Changing a nanobody against a Thioclava lysozyme inhibitor domain

The target was a C-type lysozyme inhibitor domain-containing protein from an unclassified Thioclava.

Target sequence: MLTATYHCERGAEVHAAYLNDTDPQRAVVFLQGRLVVMSHIRSADGAKYAEDGEGEAGYVWWTRGAQAMLDWIAEDGEVQPLLRACRQE

Starting nanobody, numbered sequentially along the chain: QVQLVETGGGLVQAGGSLRLSCAASGNISSFISLGWYRQAPGKQRELVAAINAGGITKYADSVQGRFTISRDNAKNAVYLQMNSLTPEDTAVYFCNARALSDRDEPGVYDYWGQGTQVTVSS

Computed backbone of the complex, before any changes:
């Protein structure tokens, strides 16, 4: 298990743990007072994680090197950017 | 461009079973969601079953308990096991894959197969 802390715009701070020994690989990200479990999605550039859930809406956490971004996918598939400038300490 | 190819459709008697398969040209670990939809004559296309990257499934009420969606990332395939079929399950069944865009072009994109006919005789 690898952990990381990211500093983002507007003073936001994101704590993440990466579980690389599971299939699929997972990220656990502390957001809005809860732990959000996300499953890895293969991407050509960096790593992308989508929230596990029965619901249609959910968080997406994207990393590339020390950079990261947080998006929200609405029920209708619209992507809402939440944090676009996160950087690992 | 992703291509999806459905197989396993056909004619079956009521009460019977079929297994649909969907082969993808792209790596299915790249999709946020994979699923099956169907469209019967005179009706709108409807969701039958979906499975997300974490393995969580969702089913239409009309098929709950009778149909099972699964994925096999190693075989790059998605399956729909259909049991206890009734004539009302008669439809063209479509494989669907939903992708997230790259980070610079926010959006969700859907890819569709050409469909496979399932006909359930009474």
């Amino acid at each position: 298990m690898l952990t990381a802390t990211y500093h983002c715009e507007r003073g936001a701070e994101v704590h993440a743990a990466y579980l690389n020994d599971t299939d699929p690989q997972r990220a656990v990200v502390f957001l809005q007072g809860r732990l959000v479990v996300m499953s890895h999605i293969r991407s050509a550039d960096g790593a992308k994680y989508a929230e596990d859930g029965e619901g249609e809406a959910g968080y997406v956490w994207w990393t590339r090197g020390a950079q990261a971004m947080l998006d929200w996918i609405a029920e209708d598939g619209e992507v809402q950017p939440l944090l676009r400038a996160c950087r690992q300490e | 461009q992703v291509q999806l190819v459905e197989t396993g459709g056909g004619l079956v008697q009521a009460g019977g079973s079929l297994r649909l398969s969907c082969a993808a040209s792209g790596n299915i670990s790249s999709f946020i969601s994979l699923g099956w939809y169907r469209q019967a004559p005179g009706k709108q296309r409807e969701l039958v079953a979906a499975i997300n990257a974490g393995g969580i499934t969702k089913y239409a009420d009309s098929v709950q308990g009778r149909f099972t969606i699964s994925r096999d990332n190693a075989k790059n395939a998605v399956y729909l096991q259909m049991n206890s079929l009734t004539p009302e399950d008669t439809a063209v069944y479509f494989c669907n894959a939903r992708a997230l865009s790259d980070r610079d072009e926010p959006g969700v994109y859907d890819y569709w197969g050409q469909g496979t006919q399932v006909t359930v005789s009474s």

All structures and outcomes here were computed, and none rests on a measured affinity.

The first mutant combined S29N, G54Q and G107Y, and was predicted to grip the target more loosely than the starting nanobody. The binder's S29, in CDR1, had shared a backbone hydrogen bond with target R42, while its G54 in CDR2 and G107 in CDR3 only grazed the surface. The mutant could not be placed reliably. Large side chains may not fit where the glycines were, but no change was tested separately.

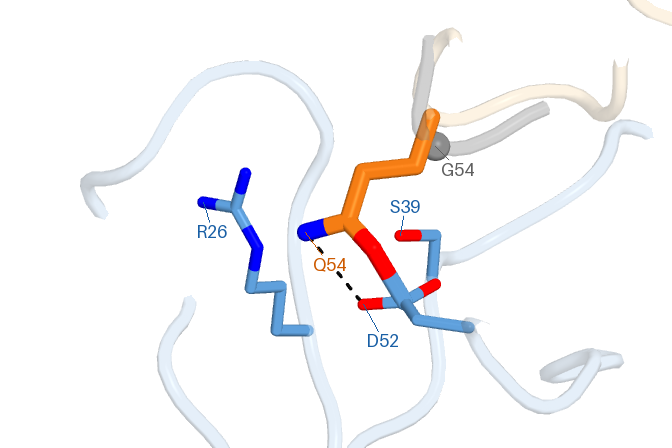
G54Q near target R26, S39 and D52, with the old side chain in gray, the new one in orange and target residues in blue. Throughout, dashed lines are the polar contacts of just the one model drawn; the text goes by what most predictions agree on, which may be fewer bonds.

The K58R mutant, in CDR2, bound better in the prediction. The lysine had only brushed target E56. Arginine lay against the target's G55 and E56, hydrogen-bonded to the backbone of E54 and formed salt bridges with E56 and E75. Both residues are positive, so the gain probably came from arginine's broad guanidinium group, which can engage several oxygens at once in such an acidic patch. K58R was carried forward.

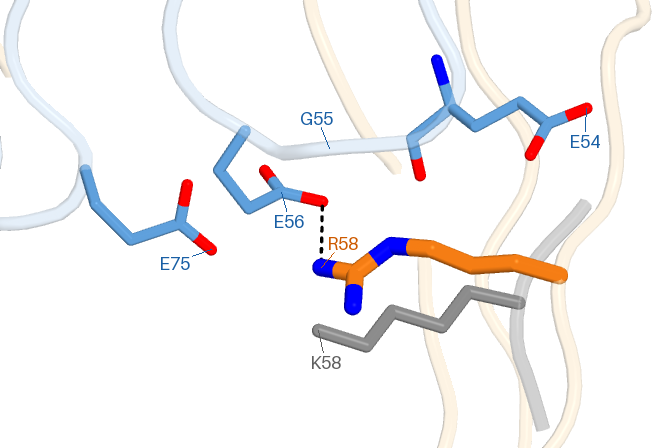
K58R with target E54, G55, E56 and E75.

The mutant carrying L100R and P106V in CDR3 was expected to bind far less tightly than the best design so far. The binder's L100 had rested on target V60 and I73, and its P106 on target V79. No trustworthy complex emerged for the mutant. A charge on that greasy surface could be costly, as could losing a proline that stiffens the loop.

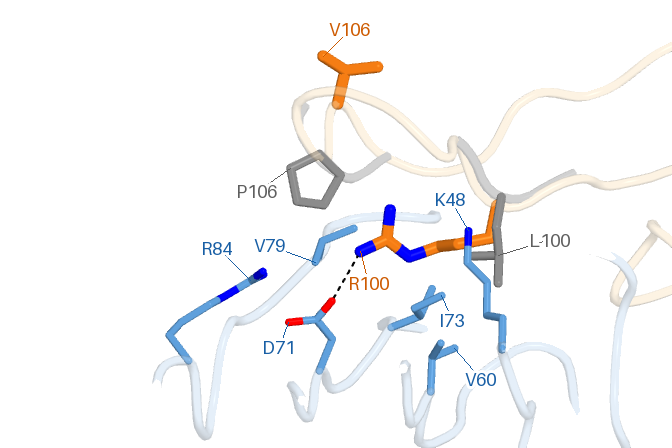
L100R and P106V with target K48, V60, D71, I73, V79 and R84.

With S101G and E105Y in CDR3, the modelled grip was about as tight as before. The binder's S101 had only skimmed target K48 and W62 in the best design so far. In the mutant, the backbones of G101 and L100 hydrogen-bonded to target K48, but P106 came away from target V79, which may have offset the gain. Neither glutamate nor tyrosine at 105 made steady contact. The pair was not kept.

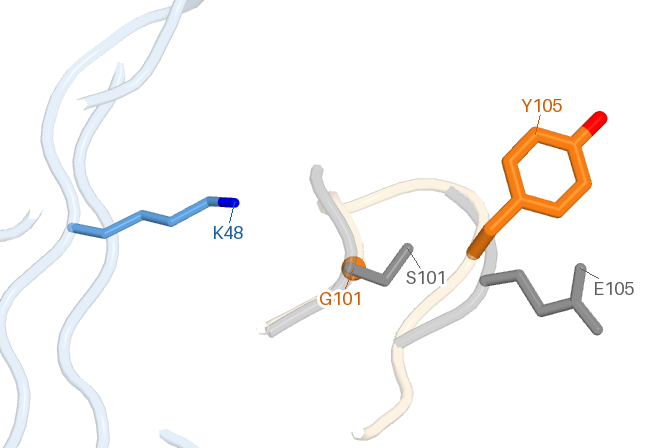
S101G and E105Y with target K48.

The N27E mutant, in CDR1, was predicted to bind about as well as the best design so far. Glutamate leaned on target R42 as asparagine had and added a salt bridge, and the binder's S30 also met that arginine. An exposed ion pair may barely repay the water it displaces. N27 stayed.

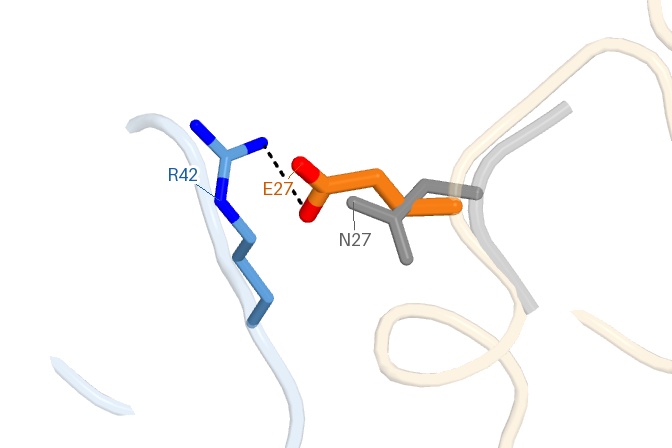
N27E beside target R42.

The mutant with R103W and D110I in CDR3 was expected to bind more tightly. The binder's R103 had no stable contact in the best design so far, whereas tryptophan settled against target W62, T63, R64, Q67, A68 and M69. An uncharged ring plausibly suits this partly hydrophobic patch better than a positive charge near target R64. Position 110 went from no steady contact to grazing target D76. Elsewhere, the binder's S29 and R98 gained contact with target R42 and E56 respectively, while its P106 left target V79. The tryptophan looked like the main contributor, though it was not isolated, and both changes were kept.

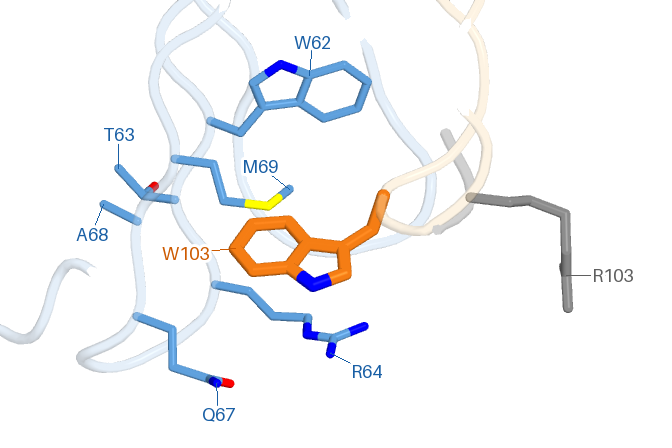
R103W with target W62, T63, R64, Q67, A68 and M69, the old binder laid onto the new pose.

Once A53I, R98T and W103Q were made, the predicted grip was far looser. The binder's A53, in CDR2, had sat lightly against target P24 and S39 to I41. Its R98, in CDR3, had formed a salt bridge with target E56 and a hydrogen bond to the backbone of E75, and W103 had covered the patch around target W62. The mutant had no dependable placement. Crowding at 53, the lost charge and the lost ring were all possible causes.

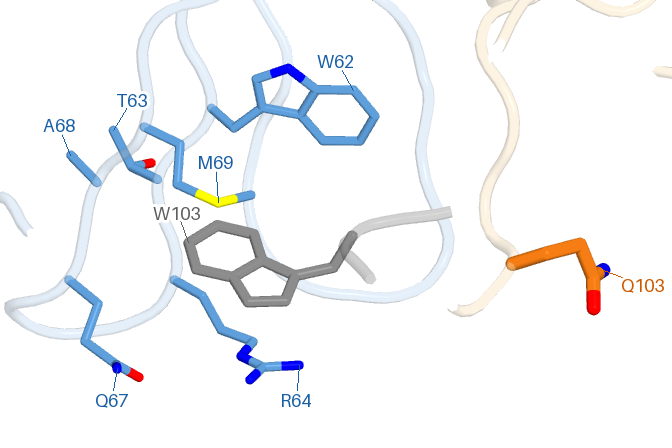
W103Q with target W62, T63, R64, Q67, A68 and M69, the mutant laid onto the earlier design's pose.

The W103F mutant bound better in the model. Phenylalanine reached the same target residues as tryptophan, and the binder's P106 now lay against target W62 and M69 as well. The smaller ring seems to have filled the site while letting the rest of the loop draw closer. This became the best design so far.

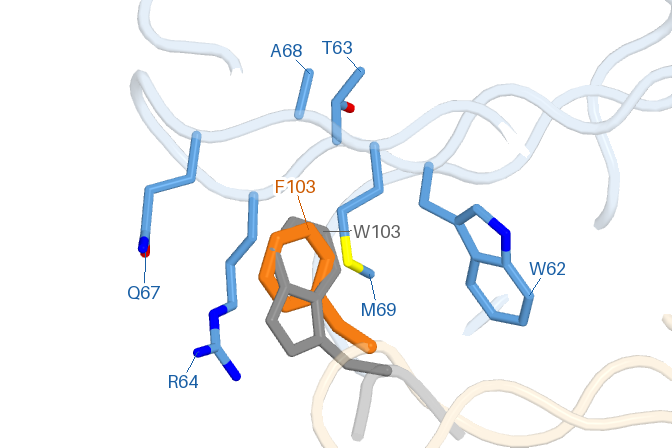
W103F with target W62, T63, R64, Q67, A68 and M69.

The D104Y mutant, one position along CDR3, was expected to bind much less tightly. Aspartate had formed a salt bridge with target R64, and tyrosine replaced it with a hydrogen bond and side-chain contact. The binder's L100 lost target W62, and its P106 traded target W62 and M69 for V79. The short acid probably helped seat the whole loop, besides pairing with a charge.

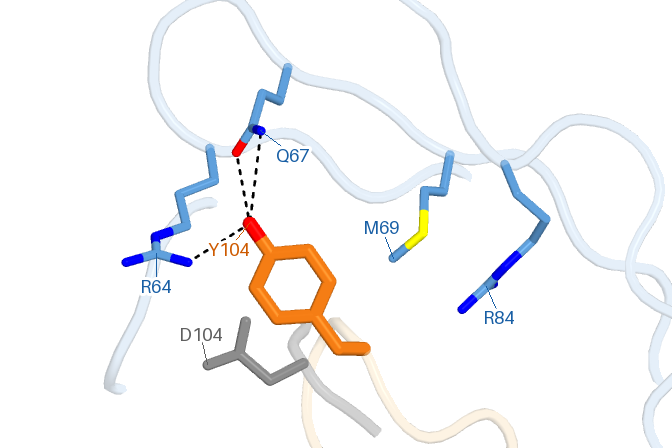
D104Y with target R64, Q67, M69 and R84.

With S33R in CDR1, the computed grip was looser. Serine's hydrogen bond to target E56 became a salt bridge, but the binder's R58 lost its contacts with target E54 and G55, and its R98 no longer lay against target E56. Another arginine may have competed with those already serving this patch. S33 stayed.

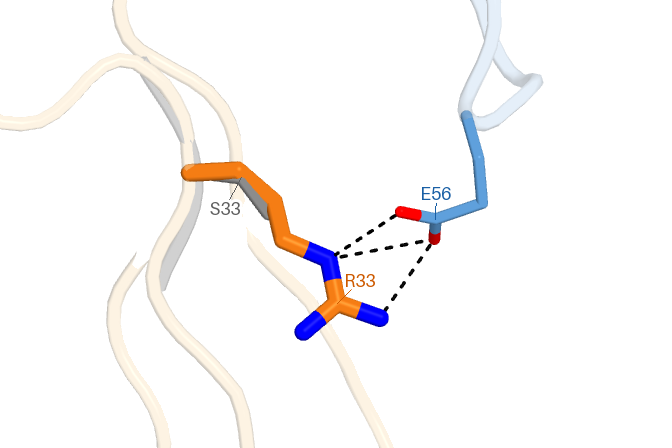
S33R beside target E56.

The mutant combining N27K and F31Y in CDR1 with D104E in CDR3 bound far worse in the prediction. The changed residues largely kept their contacts: 27 still leaned on target R42, 31 still brushed target I41, and 104 still paired with target R64. However, the binder's P106 again lost target W62 and M69. The longer acid may have shifted the loop, and lysine put like charges together at target R42, but the contacts did not single out a cause.

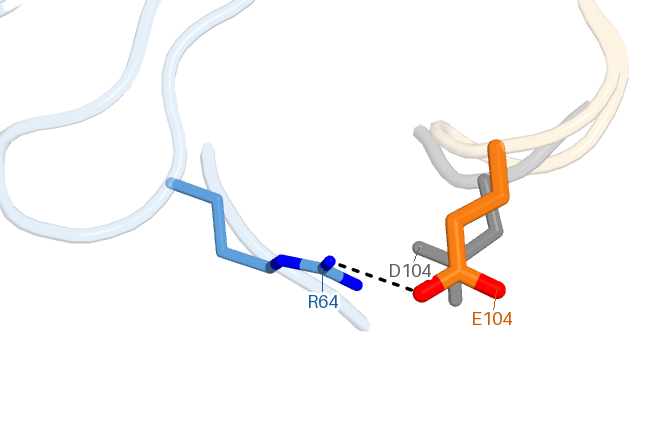
D104E beside target R64.

The mutant with S29D, I32Y and S101G was expected to bind more tightly than the best design so far. The binder's D29 kept serine's backbone hydrogen bond and side-chain contact with target R42, and added a salt bridge. Its Y32 touched target I41 but not A50, where isoleucine had touched both. At 101, serine and glycine alike offered a backbone hydrogen bond to target K48. The new charge pair was the most visible gain, although no mutant isolated it. All three changes were carried forward.

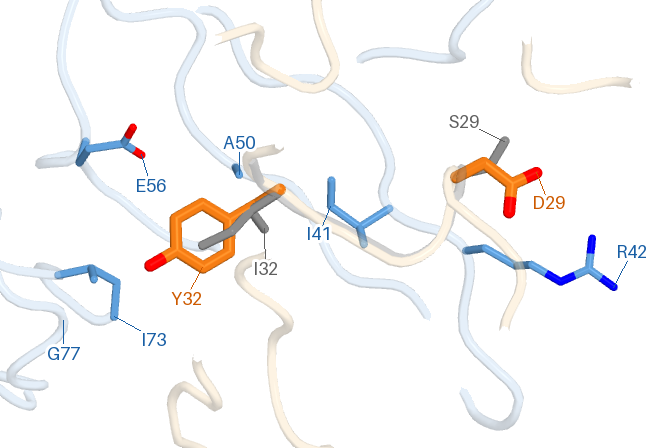
I32Y and S29D with target I41, R42, A50, E56, I73 and G77.

After I56V in CDR2, the binder was predicted to hold on about as tightly. Valine rested against target E54 just as isoleucine had, suggesting that the extra carbon added little. I56 was retained.

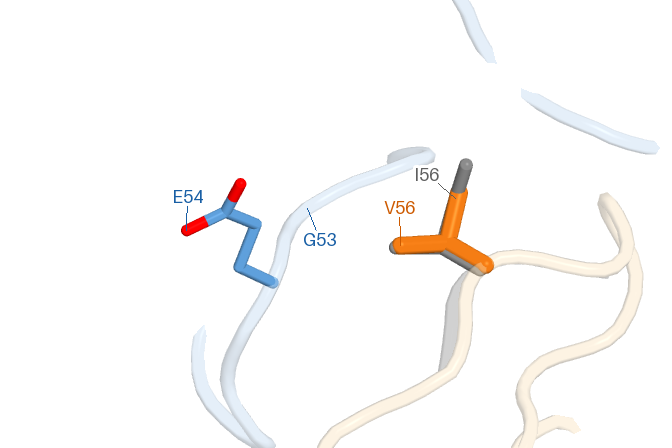
I56V with target G53 and E54.

S33R was then tried on the updated design, and this mutant bound about as well in the model. Arginine again replaced the hydrogen bond to target E56 with a salt bridge, this time also lying against that residue. The binder's R58 lost target G55, R98 lost its close fit with target E56, and P106 lost target R84. In both backgrounds, arginine seemed to gain its contact at its neighbors' expense, though why the cost differed was unclear. It was not kept.

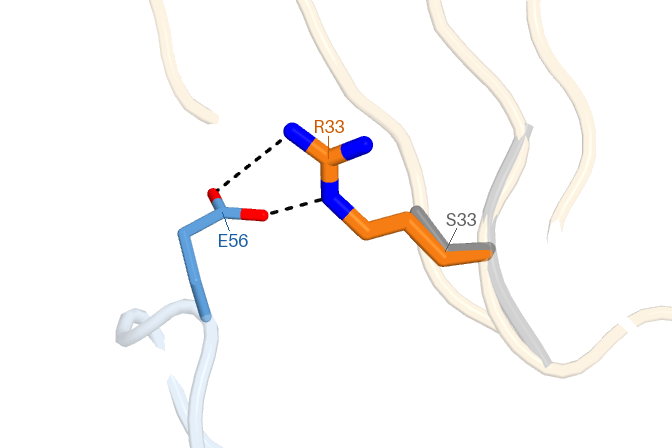
S33R and target E56.

The mutant with S33R, L100V and G101D was expected to bind less tightly. The binder's R33 paired with target E56 again, while R58 lost target G55 and its salt bridge to E75. Valine at 100 kept the backbone hydrogen bond to target K48 and contact with V60, but touched I73 in place of K48 and W62. Aspartate at 101 exchanged a backbone hydrogen bond to target K48 for a salt bridge. In CDR1, S30 gained target R42 and Y32 moved from target I41 to I73. The new ion pairs apparently did not make up for the disturbed contacts.

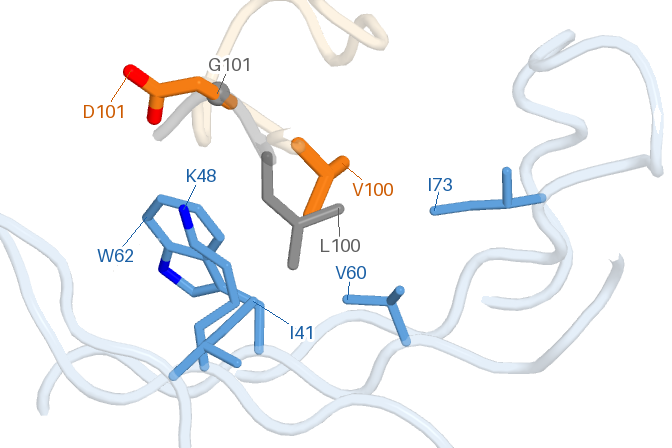
L100V and G101D with target I41, K48, V60, W62 and I73.

Once S30R, I56T and L100S were made, the modelled grip was much looser. The binder's R30 pressed against the like-charged target R42, which serine had only grazed, and T56 lost steady contact with target E54. S100 hydrogen-bonded to target K48 but gave up leucine's snug fit against K48, V60 and W62. The binder's Y32 gained target I73, while F103 lost target A68 and P106 lost target M69. Stripping hydrophobic surface from CDR3 was a likely cost, though any of the changes could have contributed.

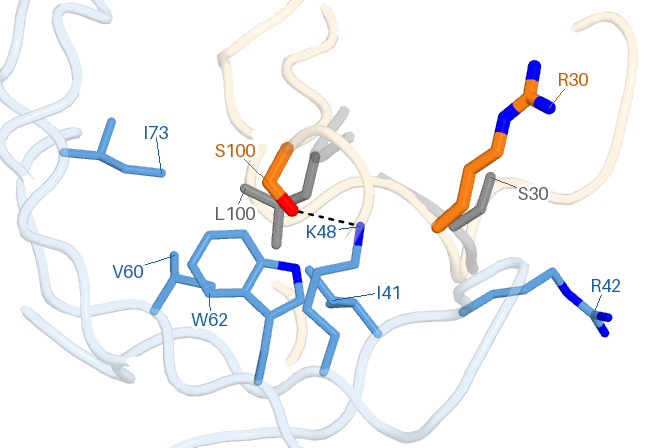
L100S and S30R with target I41, R42, K48, V60, W62 and I73.

The mutant carrying G54D, L100Q and G107P bound far worse by prediction, and its position on the target was uncertain. The binder's G54 had lain near target R26, S39 and D52, its G107 near target W62 and V79, and its L100 against target K48, V60 and W62. As in the first mutant, both glycines were replaced, perhaps where space or backbone freedom mattered. The polar residue at 100 offered an equally plausible explanation.

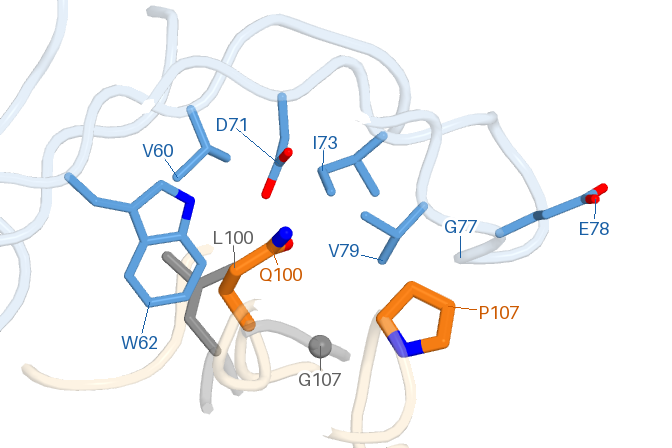
L100Q and G107P with target V60, W62, D71, I73, G77, E78 and V79, the mutant laid onto the earlier design's pose.

The F103L mutant was expected to bind less tightly than the best design so far. Leucine still met target W62, R64 and M69, but no longer reached T63, Q67 or A68. Hydrophobicity alone appeared insufficient here, with phenylalanine's flat ring covering more of the patch than leucine and leaving more room than tryptophan.

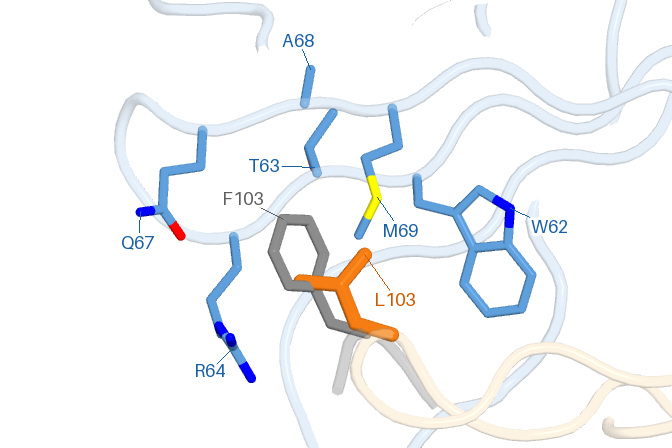
F103L with target W62, T63, R64, Q67, A68 and M69.

With Y32F and D104Y, the predicted grip was looser. The binder's F32 kept target I41 and added A50. Tyrosine at 104 again exchanged the salt bridge with target R64 for a hydrogen bond and side-chain contact, and the binder's P106 lost target M69 and R84. Given its earlier result alone, D104Y was the likelier cause, leaving the value of Y32F unsettled.

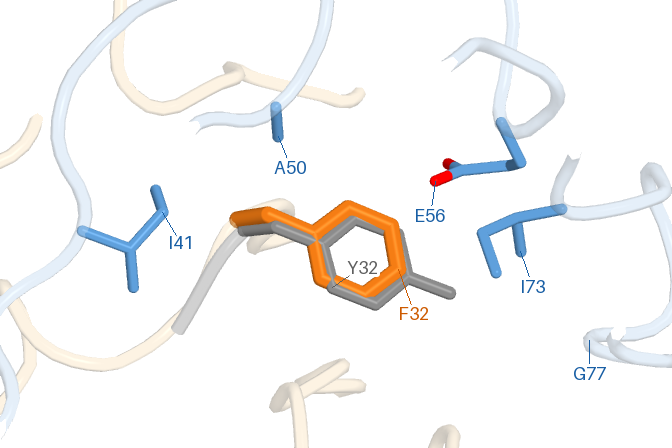
Y32F with target I41, A50, E56, I73 and G77.

The best design overall was therefore the one reached with S29D, I32Y and S101G. It differed from the start by S29D, I32Y, K58R, S101G, R103F and D110I, and was predicted to bind far better, with a confidently modelled interface.

Final sequence: QVQLVETGGGLVQAGGSLRLSCAASGNIDSFYSLGWYRQAPGKQRELVAAINAGGITRYADSVQGRFTISRDNAKNAVYLQMNSLTPEDTAVYFCNARALGDFDEPGVYIYWGQGTQVTVSS

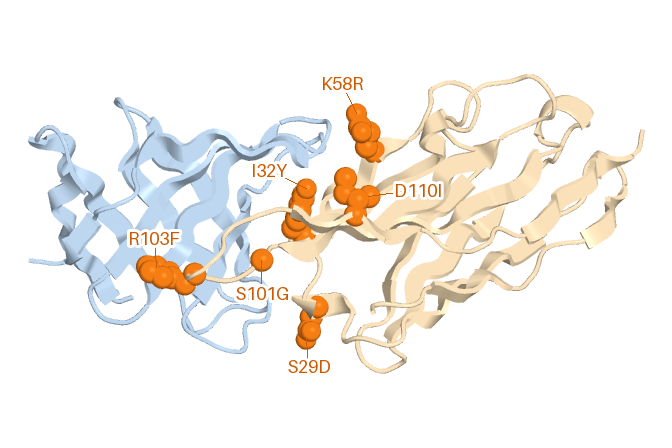
The whole final complex, with the target in pale blue, the binder in pale orange and the side chains that differ from the start as orange spheres.

The predictions favored a CDR3 that spread hydrophobic side chains across the target's strands. Phenylalanine was the best residue tried at binder position 103, on the patch around target W62 and M69. It was supported by L100 against target K48, V60 and W62, P106 against target W62, M69 and R84, and V108 against target I73, G77 and V79. Binder position 104 did best as aspartate, paired with target R64, and the backbone at 100 and 101 hydrogen-bonded to target K48.

Around that core, the predictions favored well-placed complementary charges: binder R58 and R98 at the acidic patch of target E56 and E75, with a small serine at 33. The best design also set the binder's D29 against target R42 and Y32 against target I41, although those changes were only tested as part of a group. Isoleucine and valine served about equally at binder position 56.

The predictions argued against bulk at binder position 104 and leucine at 103. Less directly, since these changes came in combinations, they argued against replacing L100, P106 or the glycines at 54 and 107, and against positive residues facing target R42. An added salt bridge did not by itself promise tighter predicted binding, especially when it displaced contacts the binder already had.